The binder in this run, a nanobody, covered a mostly helical surface of a HalX domain-containing protein, where aromatic and aliphatic side chains lie among acidic ones. All structures and binding outcomes here were computed, and none was measured.

Target sequence: MCLVTAMSTDTEPAGVVEDESFFRTLVEKLLGLSSFGDQSRQFFAISRKIATLESEKRASELEDNDTYRQLVARREELDTDLDDAVGGMDDDDLEAAFRDL

Starting nanobody: EVQLVESGGGLVRAGGSLRLSCAASLRTDDTRVLAMGWFRQDPGKEREFVAAIRWRDDRTSYPDSVKGRFTISKDNARNAVYLQMNNLKPEDTAVYYCAVLLLGAGPPGLYPYWGQGTQVTVSS

This is the structural model for those sequences.
Amino acid sequence: MCLVTAMSTDTEPAGVVEDESFFRTLVEKLLGLSSFGDQSRQFFAISRKIATLESEKRASELEDNDTYRQLVARREELDTDLDDAVGGMDDDDLEAAFRDL
Amino acid sequence: EVQLVESGGGLVRAGGSLRLSCAASLRTDDTRVLAMGWFRQDPGKEREFVAAIRWRDDRTSYPDSVKGRFTISKDNARNAVYLQMNNLKPEDTAVYYCAVLLLGAGPPGLYPYWGQGTQVTVSS
């Protein structure tokens, strides 16, 4: 039996299943970490811009591009910050999050 | 959308071994695996945590009921986890569910998903 539900558009009414409270509890715990949602959004937005530049330009052009180098550096900083936030969850938090599903 | 494909379940005698596999099929580039794990459930019982692995640092977690007998491992390239189950006992009989915790771009930014489950039966 499949237990997977789509949550991405669904903190609102459409497509909501009865067990949404388990997912909300997990999300609320991590969103209690300061700025997690904003950092996640920025990470993927920067990643998309980097991918666009890489698809449009040659490697030699990218290496000398200050905007490209700044985007890569900022993505690395966000990557570290997001991983530190998840690393701050202890074993009990991870177990509880999966258990409530 | 994410699909989790579990495999490796079956019937085995007490004392035997099984290896479960679970691969996450990610639909979009806007997702990243944070952790994967395994849970199990017998009919009429509460769901029991079995194992988890954090994706970045490989930290693992197990309840006492399976420590020393079960080992979780991962394959980063395939977004897959494995559960090696040794010295199986009849009380390990359950449906085993794979789970994944994803980071995503849209709100809320964090998405858990479950697989459909695979039956493990340990006969005495």
């Amino acid at each position: 039996m499949c237990l997977v539900t789509a949550m991405s558009t669904d903190t609102e009414p459409a497509g909501v299943v009865e067990d949404e409270s388990f997912f909300r509890t997990l999300v609320e715990k991590l969103l209690g970490l300061s700025s997690f949602g904003d950092q996640s959004r920025q990470f993927f937005a920067i990643s998309r811009k980097i991918a666009t530049l890489e698809s449009e330009k040659r490697a030699s052009e990218l290496e000398d591009n200050d905007t490209y180098r700044q985007l890569v550096a900022r993505r690395e900083e966000l990557d570290t910050d997001l991983d530190d936030a998840v690393g701050g969850m202890d074993d009990d938090d991870l177990e509880a999050a999966f258990r409530d599903l | 959308e994410v699909q989790l494909v579990e495999s490796g379940g079956g019937l085995v005698r007490a004392g035997g071994s099984l290896r479960l596999s679970c691969a996450a099929s990610l639909r979009t580039d806007d997702t990243r695996v944070l952790a994967m794990g395994w849970f199990r459930q017998d009919p009429g019982k509460e769901r029991e945590f079995v194992a988890a692995i954090r994706w970045r640092d490989d930290r693992t977690s197990y309840p006492d009921s399976v420590k020393g007998r079960f080992t979780i491992s991962k394959d980063n390239a395939r977004n897959a986890v494995y559960l090696q189950m040794n010295n199986l006992k009849p009380e390990d009989t359950a449906v085993y569910y794979c789970a994944v915790l994803l980071l995503g771009a849209g709100p809320p930014g964090l998405y858990p998903y479950w697989g459909q489950g695979t039956q493990v039966t340990v006969s005495s």

Residues are numbered sequentially along each chain, without an antibody numbering scheme. Every mutation was in the binder, and each step was made on, and compared with, the running best.

## Step 1: L34F

L34F enlarged a CDR1 leucine whose contacts were unknown, since the starting design could not be placed reliably on the target. Carrying L34F, the binder was predicted to attach about as firmly. Its placement stayed uncertain, leaving no contacts to interpret, and the mutation was dropped.

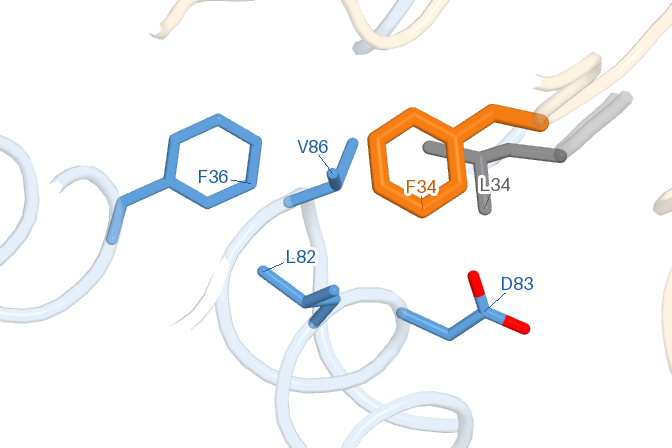
L34F near target Phe36, Leu82, Asp83 and Val86, with the old side chain gray, the new one orange and target residues blue. Only one of the repeated predictions is pictured each time, with dashes for its possible hydrogen bonds; a bond that most other predictions lack is treated as absent in the text.

## Step 2: L110F

L110F made the same exchange in CDR3, again at a leucine with no known partners. The variant was predicted to bind far better and became the running best. A credible pose emerged, with binder Phe110 against target Phe36 and Ala97. The broad, rigid ring probably filled this hydrophobic patch more fully than leucine could.

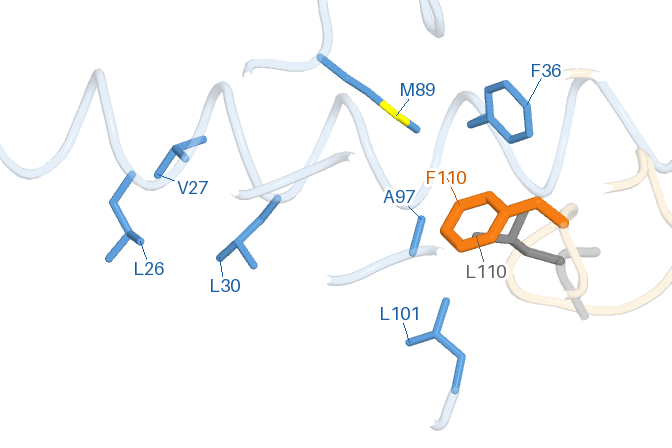
L110F with target residues including Phe36, Met89, Ala97 and Leu101.

## Step 3: R54P, L103F, G104L, F110T

R54P removed a CDR2 arginine that formed a salt bridge with target Asp91, hydrogen-bonded to the Met89 backbone and lay against Leu94. In CDR3, L103F replaced a leucine nestled among target Phe36, Ser40, Phe43, Phe44 and Leu82, G104L a glycine whose backbone bonded to Ser40, and F110T the newly added ring.

Together they sharply reduced predicted binding and were discarded. No reliable pose remained. Losing both a salt bridge and an aromatic anchor could explain this, though no single mutation could be blamed.

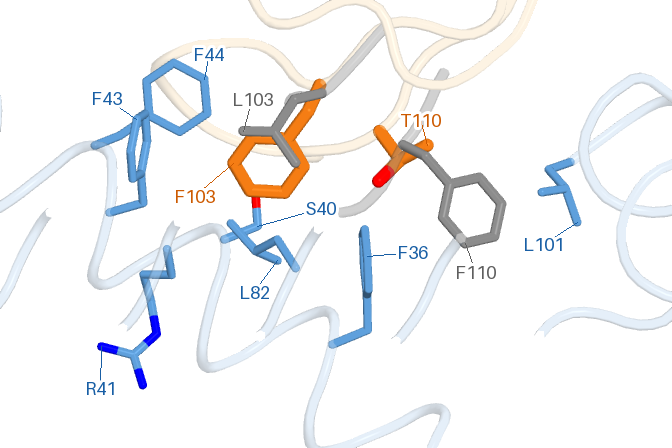
L103F and F110T laid onto the earlier pose, near target Phe36, Phe43, Phe44 and Leu101.

## Step 4: P112G

P112G removed a CDR3 proline that rested on target Phe98. So edited, the binder was expected to bind less strongly, and proline stayed. Glycine only grazed target Leu101. Proline offers a nonpolar ring and restrains the backbone, and glycine probably gave up both benefits.

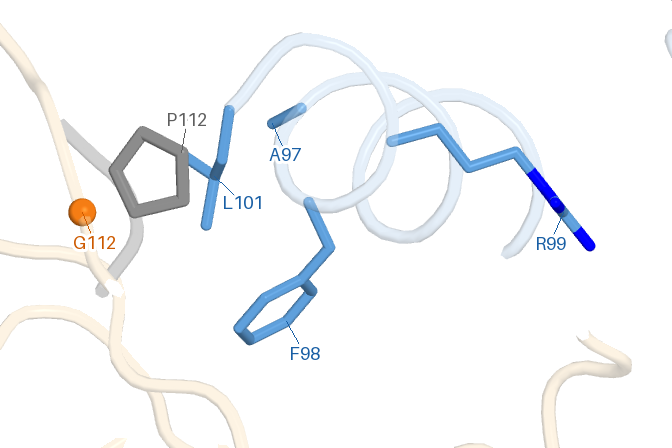
P112G beside target Ala97, Phe98 and Leu101.

## Step 5: R32K

R32K exchanged a CDR1 arginine that formed salt bridges with target Asp79 and Asp83. Carrying R32K, the binder was predicted to attach more firmly, and it became the running best. Lysine kept both bridges, so the contacts did not explain the gain. Its smaller charged tip may have fitted the acidic pair better.

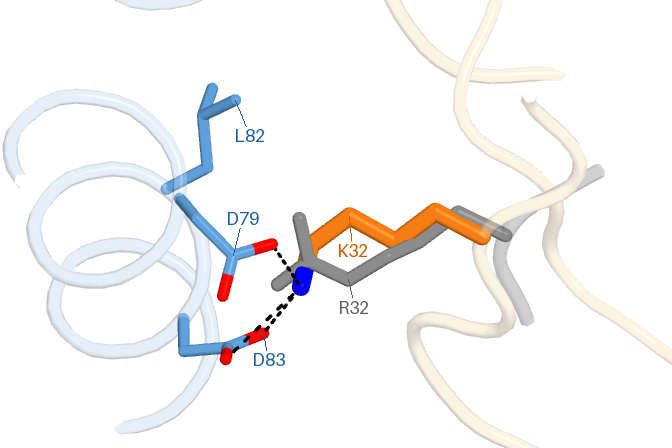
R32K with target Asp79, Leu82 and Asp83.

## Step 6: D29G, G104R, P107Y, G109F

D29G in CDR1 and P107Y in CDR3 changed residues with no lasting target contact. Also in CDR3, G104R replaced the glycine bonded to target Ser40, and G109F one that brushed Phe36, Gly37 and Ser40.

This variant was predicted to bind better, and all four mutations were carried forward. Binder Phe109 settled against target Phe36 and Leu101, while the other three made only glancing contacts. Binder Lys32 gained packing with target Phe43, Asp79 and Leu82, although binder Leu34, Leu103 and Phe110 each lost a contact. Added hydrophobic burial is a plausible reason, but no mutation was tested alone.

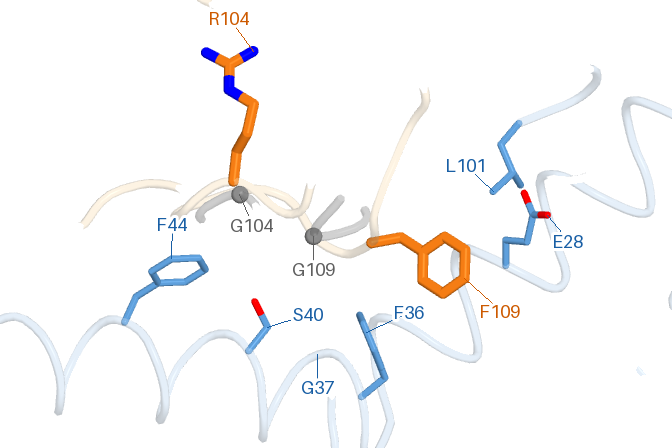
G109F and G104R near target Phe36, Ser40, Phe44 and Leu101.

## Step 7: Y107Q

Y107Q replaced the new CDR3 tyrosine, which only skimmed target Ser40. In this binder, it left predicted binding essentially unaltered and was not kept. Glutamine made a backbone hydrogen bond to Ser40, but the side chain here seemed to matter little.

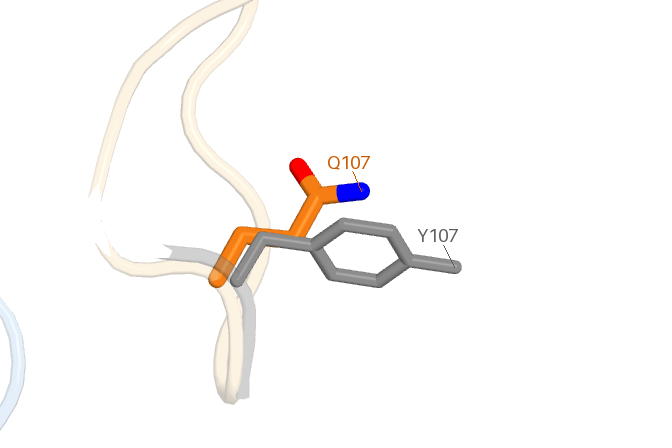
Y107Q, with no target residue close enough to be drawn.

## Step 8: D30N, R56M, L103E, P112S

D30N altered a CDR1 aspartate lightly touching target Phe44, and R56M removed a CDR2 salt bridge to Asp83. L103E changed the leucine among target Phe36, Ser40, Phe44 and Leu82, and P112S the proline now resting on target Phe98 and Leu101.

With these mutations, the binder was expected to bind far less strongly, and they were rejected. It could no longer be placed with confidence. A carboxylate in a hydrophobic cluster is usually costly, but the missing bridge and proline may also have contributed.

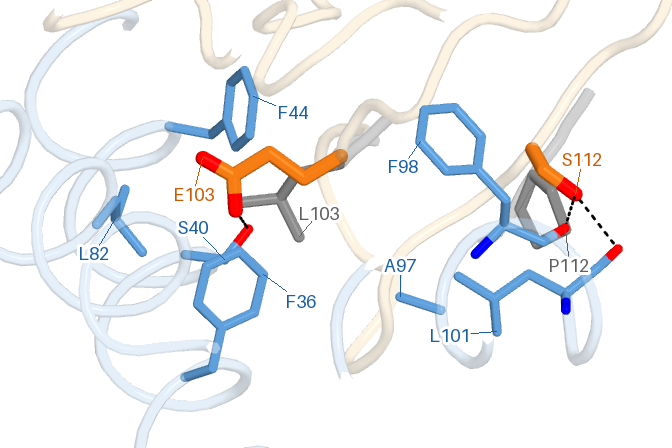
L103E and P112S with target Phe36, Phe44, Leu82 and Phe98.

## Step 9: A35S, R59F, V100M, Y111R

R59F replaced a CDR2 arginine hydrogen-bonded to the backbone of target Gly87. A35S in CDR1 changed a residue grazing target Leu94 and Phe98, while V100M and Y111R in CDR3 changed ones grazing target Phe98 and Leu101, respectively.

Carrying all four, the binder was predicted to attach far less firmly, and none was retained. Binder Phe59 lay against target Asp90 and Leu94, and binder Ser35 and Ala52 against Phe98. However, binder Arg54 lost its hold on target Met89, Asp91 and Leu94, bonding to the Gly87 backbone instead. The new contacts apparently could not offset that disruption.

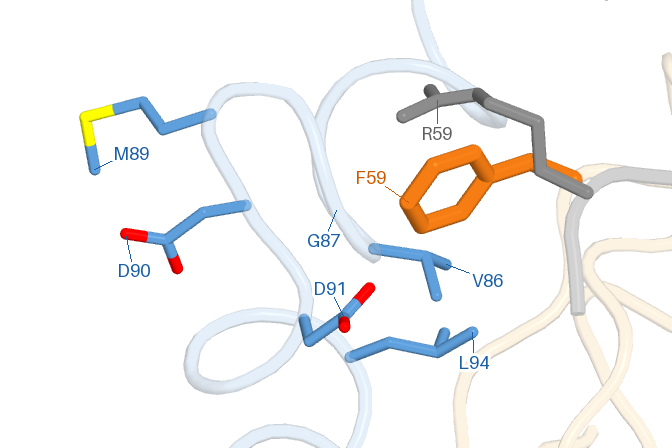
R59F near target Gly87, Asp90, Asp91 and Leu94.

## Step 10: G37V, S61N, A99F, F110L

G37V in CDR1 and A99F in CDR3 enlarged small residues adjoining target Phe98. S61N changed a CDR2 serine hydrogen-bonded to target Asp91, and F110L removed the ring now surrounded by target Phe36, Ala85, Val86, Met89 and Leu101.

The variant was predicted to bind far worse and was set aside. The pose shifted: binder Leu110 met only target Leu30 and Phe36, and binder Arg54 lost its salt bridge, though Asn61 still bonded to target Asp91. Crowding around target Phe98, the smaller anchor, or both may have displaced the binder.

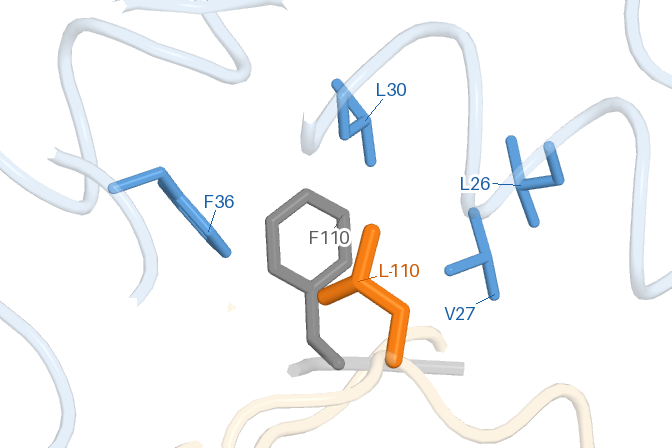
F110L near target Leu26, Val27, Leu30 and Phe36, with the old binder laid onto the new pose.

## Step 11: P112G

P112G was tried again, with the proline now contacting both target Phe98 and Leu101. In this binder, it greatly reduced predicted binding, so proline remained. Glycine barely reached target Leu101, and binder Arg54, Leu103 and Phe109 lost contacts with target Val86, Ser40 and Phe36, respectively. Such scattered losses suggest that proline helped hold CDR3 in shape.

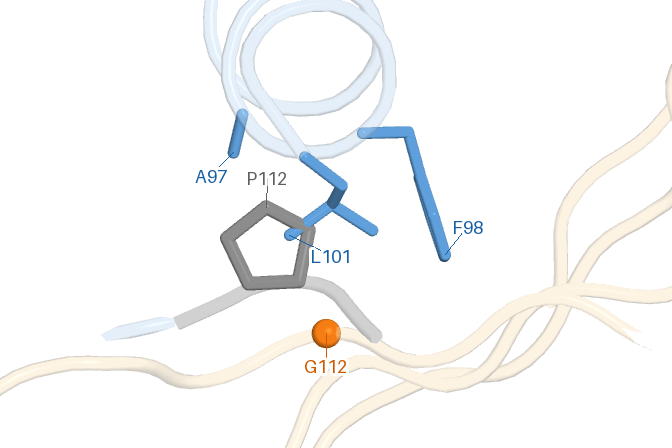
P112G with target Ala97, Phe98 and Leu101.

## Step 12: G29N, R54Y, P108S, P112D

G29N changed a glycine skimming target Phe44, and R54Y the arginine bridging to Asp91. P108S replaced a CDR3 proline brushing target Phe36 and Gly37, and P112D the one on Phe98.

So edited, the binder was expected to bind much less strongly, and the running best stood. In a shifted pose, binder Tyr54 still reached target Leu94 and the Met89 backbone but could form no salt bridge. Binder Ser108 and Asp112 had no steady partners. Lost charge pairing and a looser CDR3 were both plausible causes.

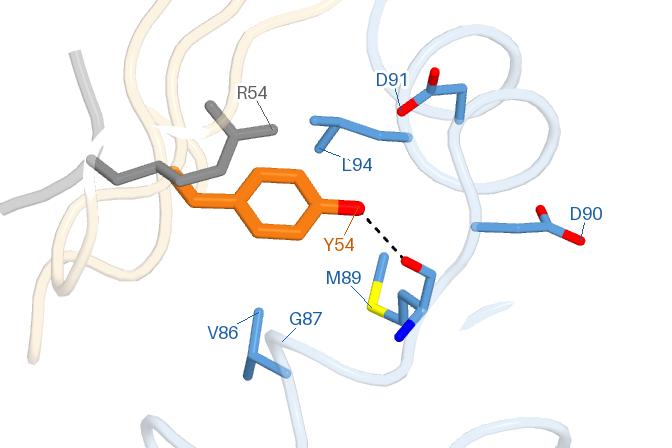
R54Y near target Val86, Met89, Asp91 and Leu94.

## Step 13: A105L

A105L enlarged a CDR3 alanine lying against target Phe44. Carrying it, the binder was predicted to attach with about equal firmness, so alanine was kept. Leucine met the same ring and found no other partner, suggesting that the extra bulk added little burial.

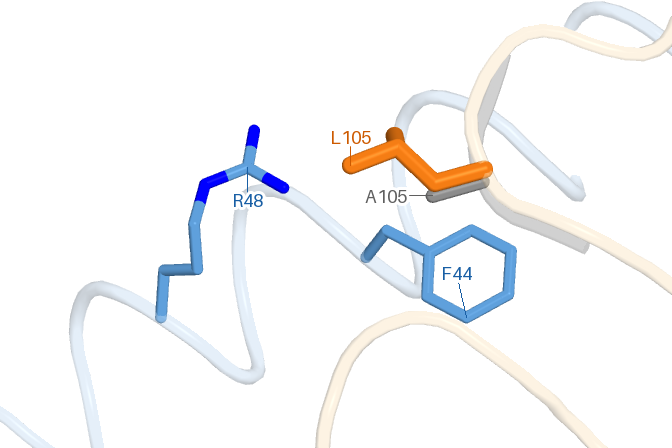
A105L beside target Phe44 and Arg48.

## Step 14: L34M

L34M replaced the CDR1 leucine, now seated against target Asp83 and Val86. The variant was predicted to bind about equally and was not adopted. Methionine kept only Val86, and binder Lys32 lost its packing on target Asp79. A similarly sized nonpolar side chain evidently sufficed.

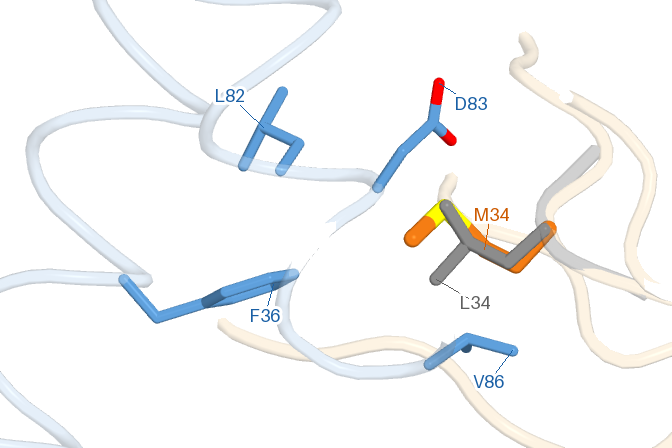
L34M with target Phe36, Leu82, Asp83 and Val86.

## Step 15: V33A, L34V, R59L, L101P

V33A trimmed a CDR1 valine grazing target Asp83, and L34V shortened its neighbor on Asp83 and Val86. R59L removed the hydrogen bond to target Gly87, while L101P replaced a CDR3 leucine against target Ala97 and Phe98.

These mutations greatly reduced predicted binding and were dropped. With no dependable pose, the cause was unclear, though the proline could have distorted CDR3 while the others weakened contacts.

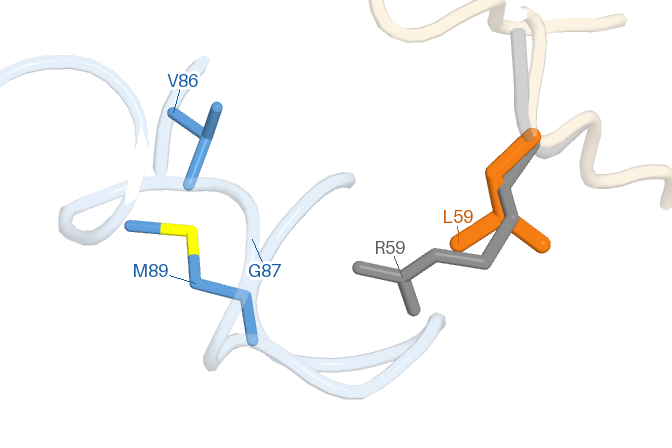
R59L laid onto the earlier pose, near target Val86, Gly87 and Met89.

## Step 16: R56Y, L103F, Y111N, P112E

R56Y replaced the arginine paired with target Asp83, and L103F the leucine in the cluster around Phe36 and Phe44. Y111N changed a tyrosine skimming target Leu101, and P112E the proline on Phe98.

With this set, the binder was expected to bind far less strongly, and it was rejected. No trustworthy pose was found. Removing a positive charge and adding a negative one probably suited this acidic target poorly, and losing the proline had already proved costly alone.

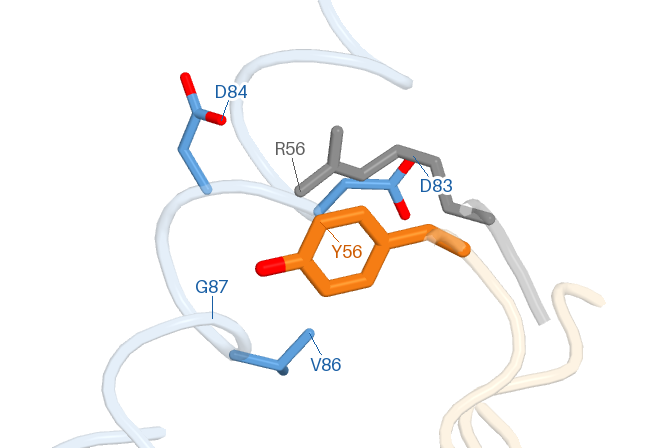
R56Y near target Asp83, Asp84, Val86 and Gly87.

## What the predictions favor

The best design came from step 6 and combined L110F, R32K, D29G, G104R, P107Y and G109F. It had a confidently modelled interface and was predicted to bind far better than the start.

Final nanobody: EVQLVESGGGLVRAGGSLRLSCAASLRTGDTKVLAMGWFRQDPGKEREFVAAIRWRDDRTSYPDSVKGRFTISKDNARNAVYLQMNNLKPEDTAVYYCAVLLLRAGYPFFYPYWGQGTQVTVSS

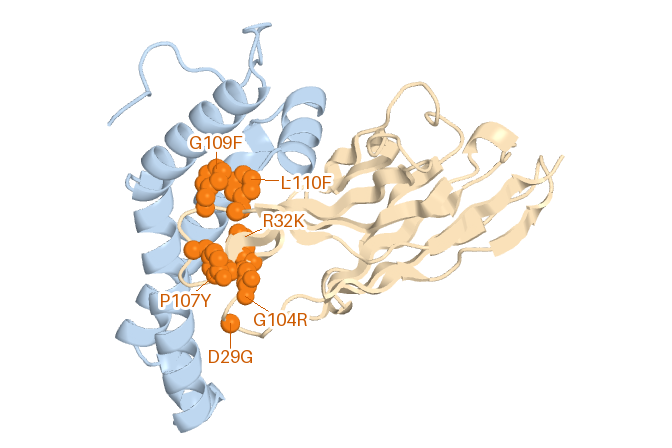
The whole final complex, with the target pale blue, the binder pale orange and side chains that differ from the start as orange spheres.

The predictions favor a nonpolar CDR3 over the target's hydrophobic patches. Single mutations supported binder Phe110 by target Phe36 and binder Pro112 on target Phe98. Binder Phe109, Leu101 and Leu103 extended this packing, though their individual worth was not isolated. Binder positions 34, 105 and 107 tolerated the single changes tried.

The target's acidic residues appear to want positive partners. Binder position 32 faced target Asp79 and Asp83, with lysine preferred to arginine. Binder Arg56 paired with target Asp83 and Arg54 with Asp91, while binder Arg59 and Ser61 added hydrogen bonds.

The models argue most directly against replacing binder Pro112. On evidence from combined mutations only, they also disfavor removing the CDR2 arginines, shrinking Phe110, making Leu103 larger or acidic, and adding bulk at binder positions 37 and 99 beside target Phe98.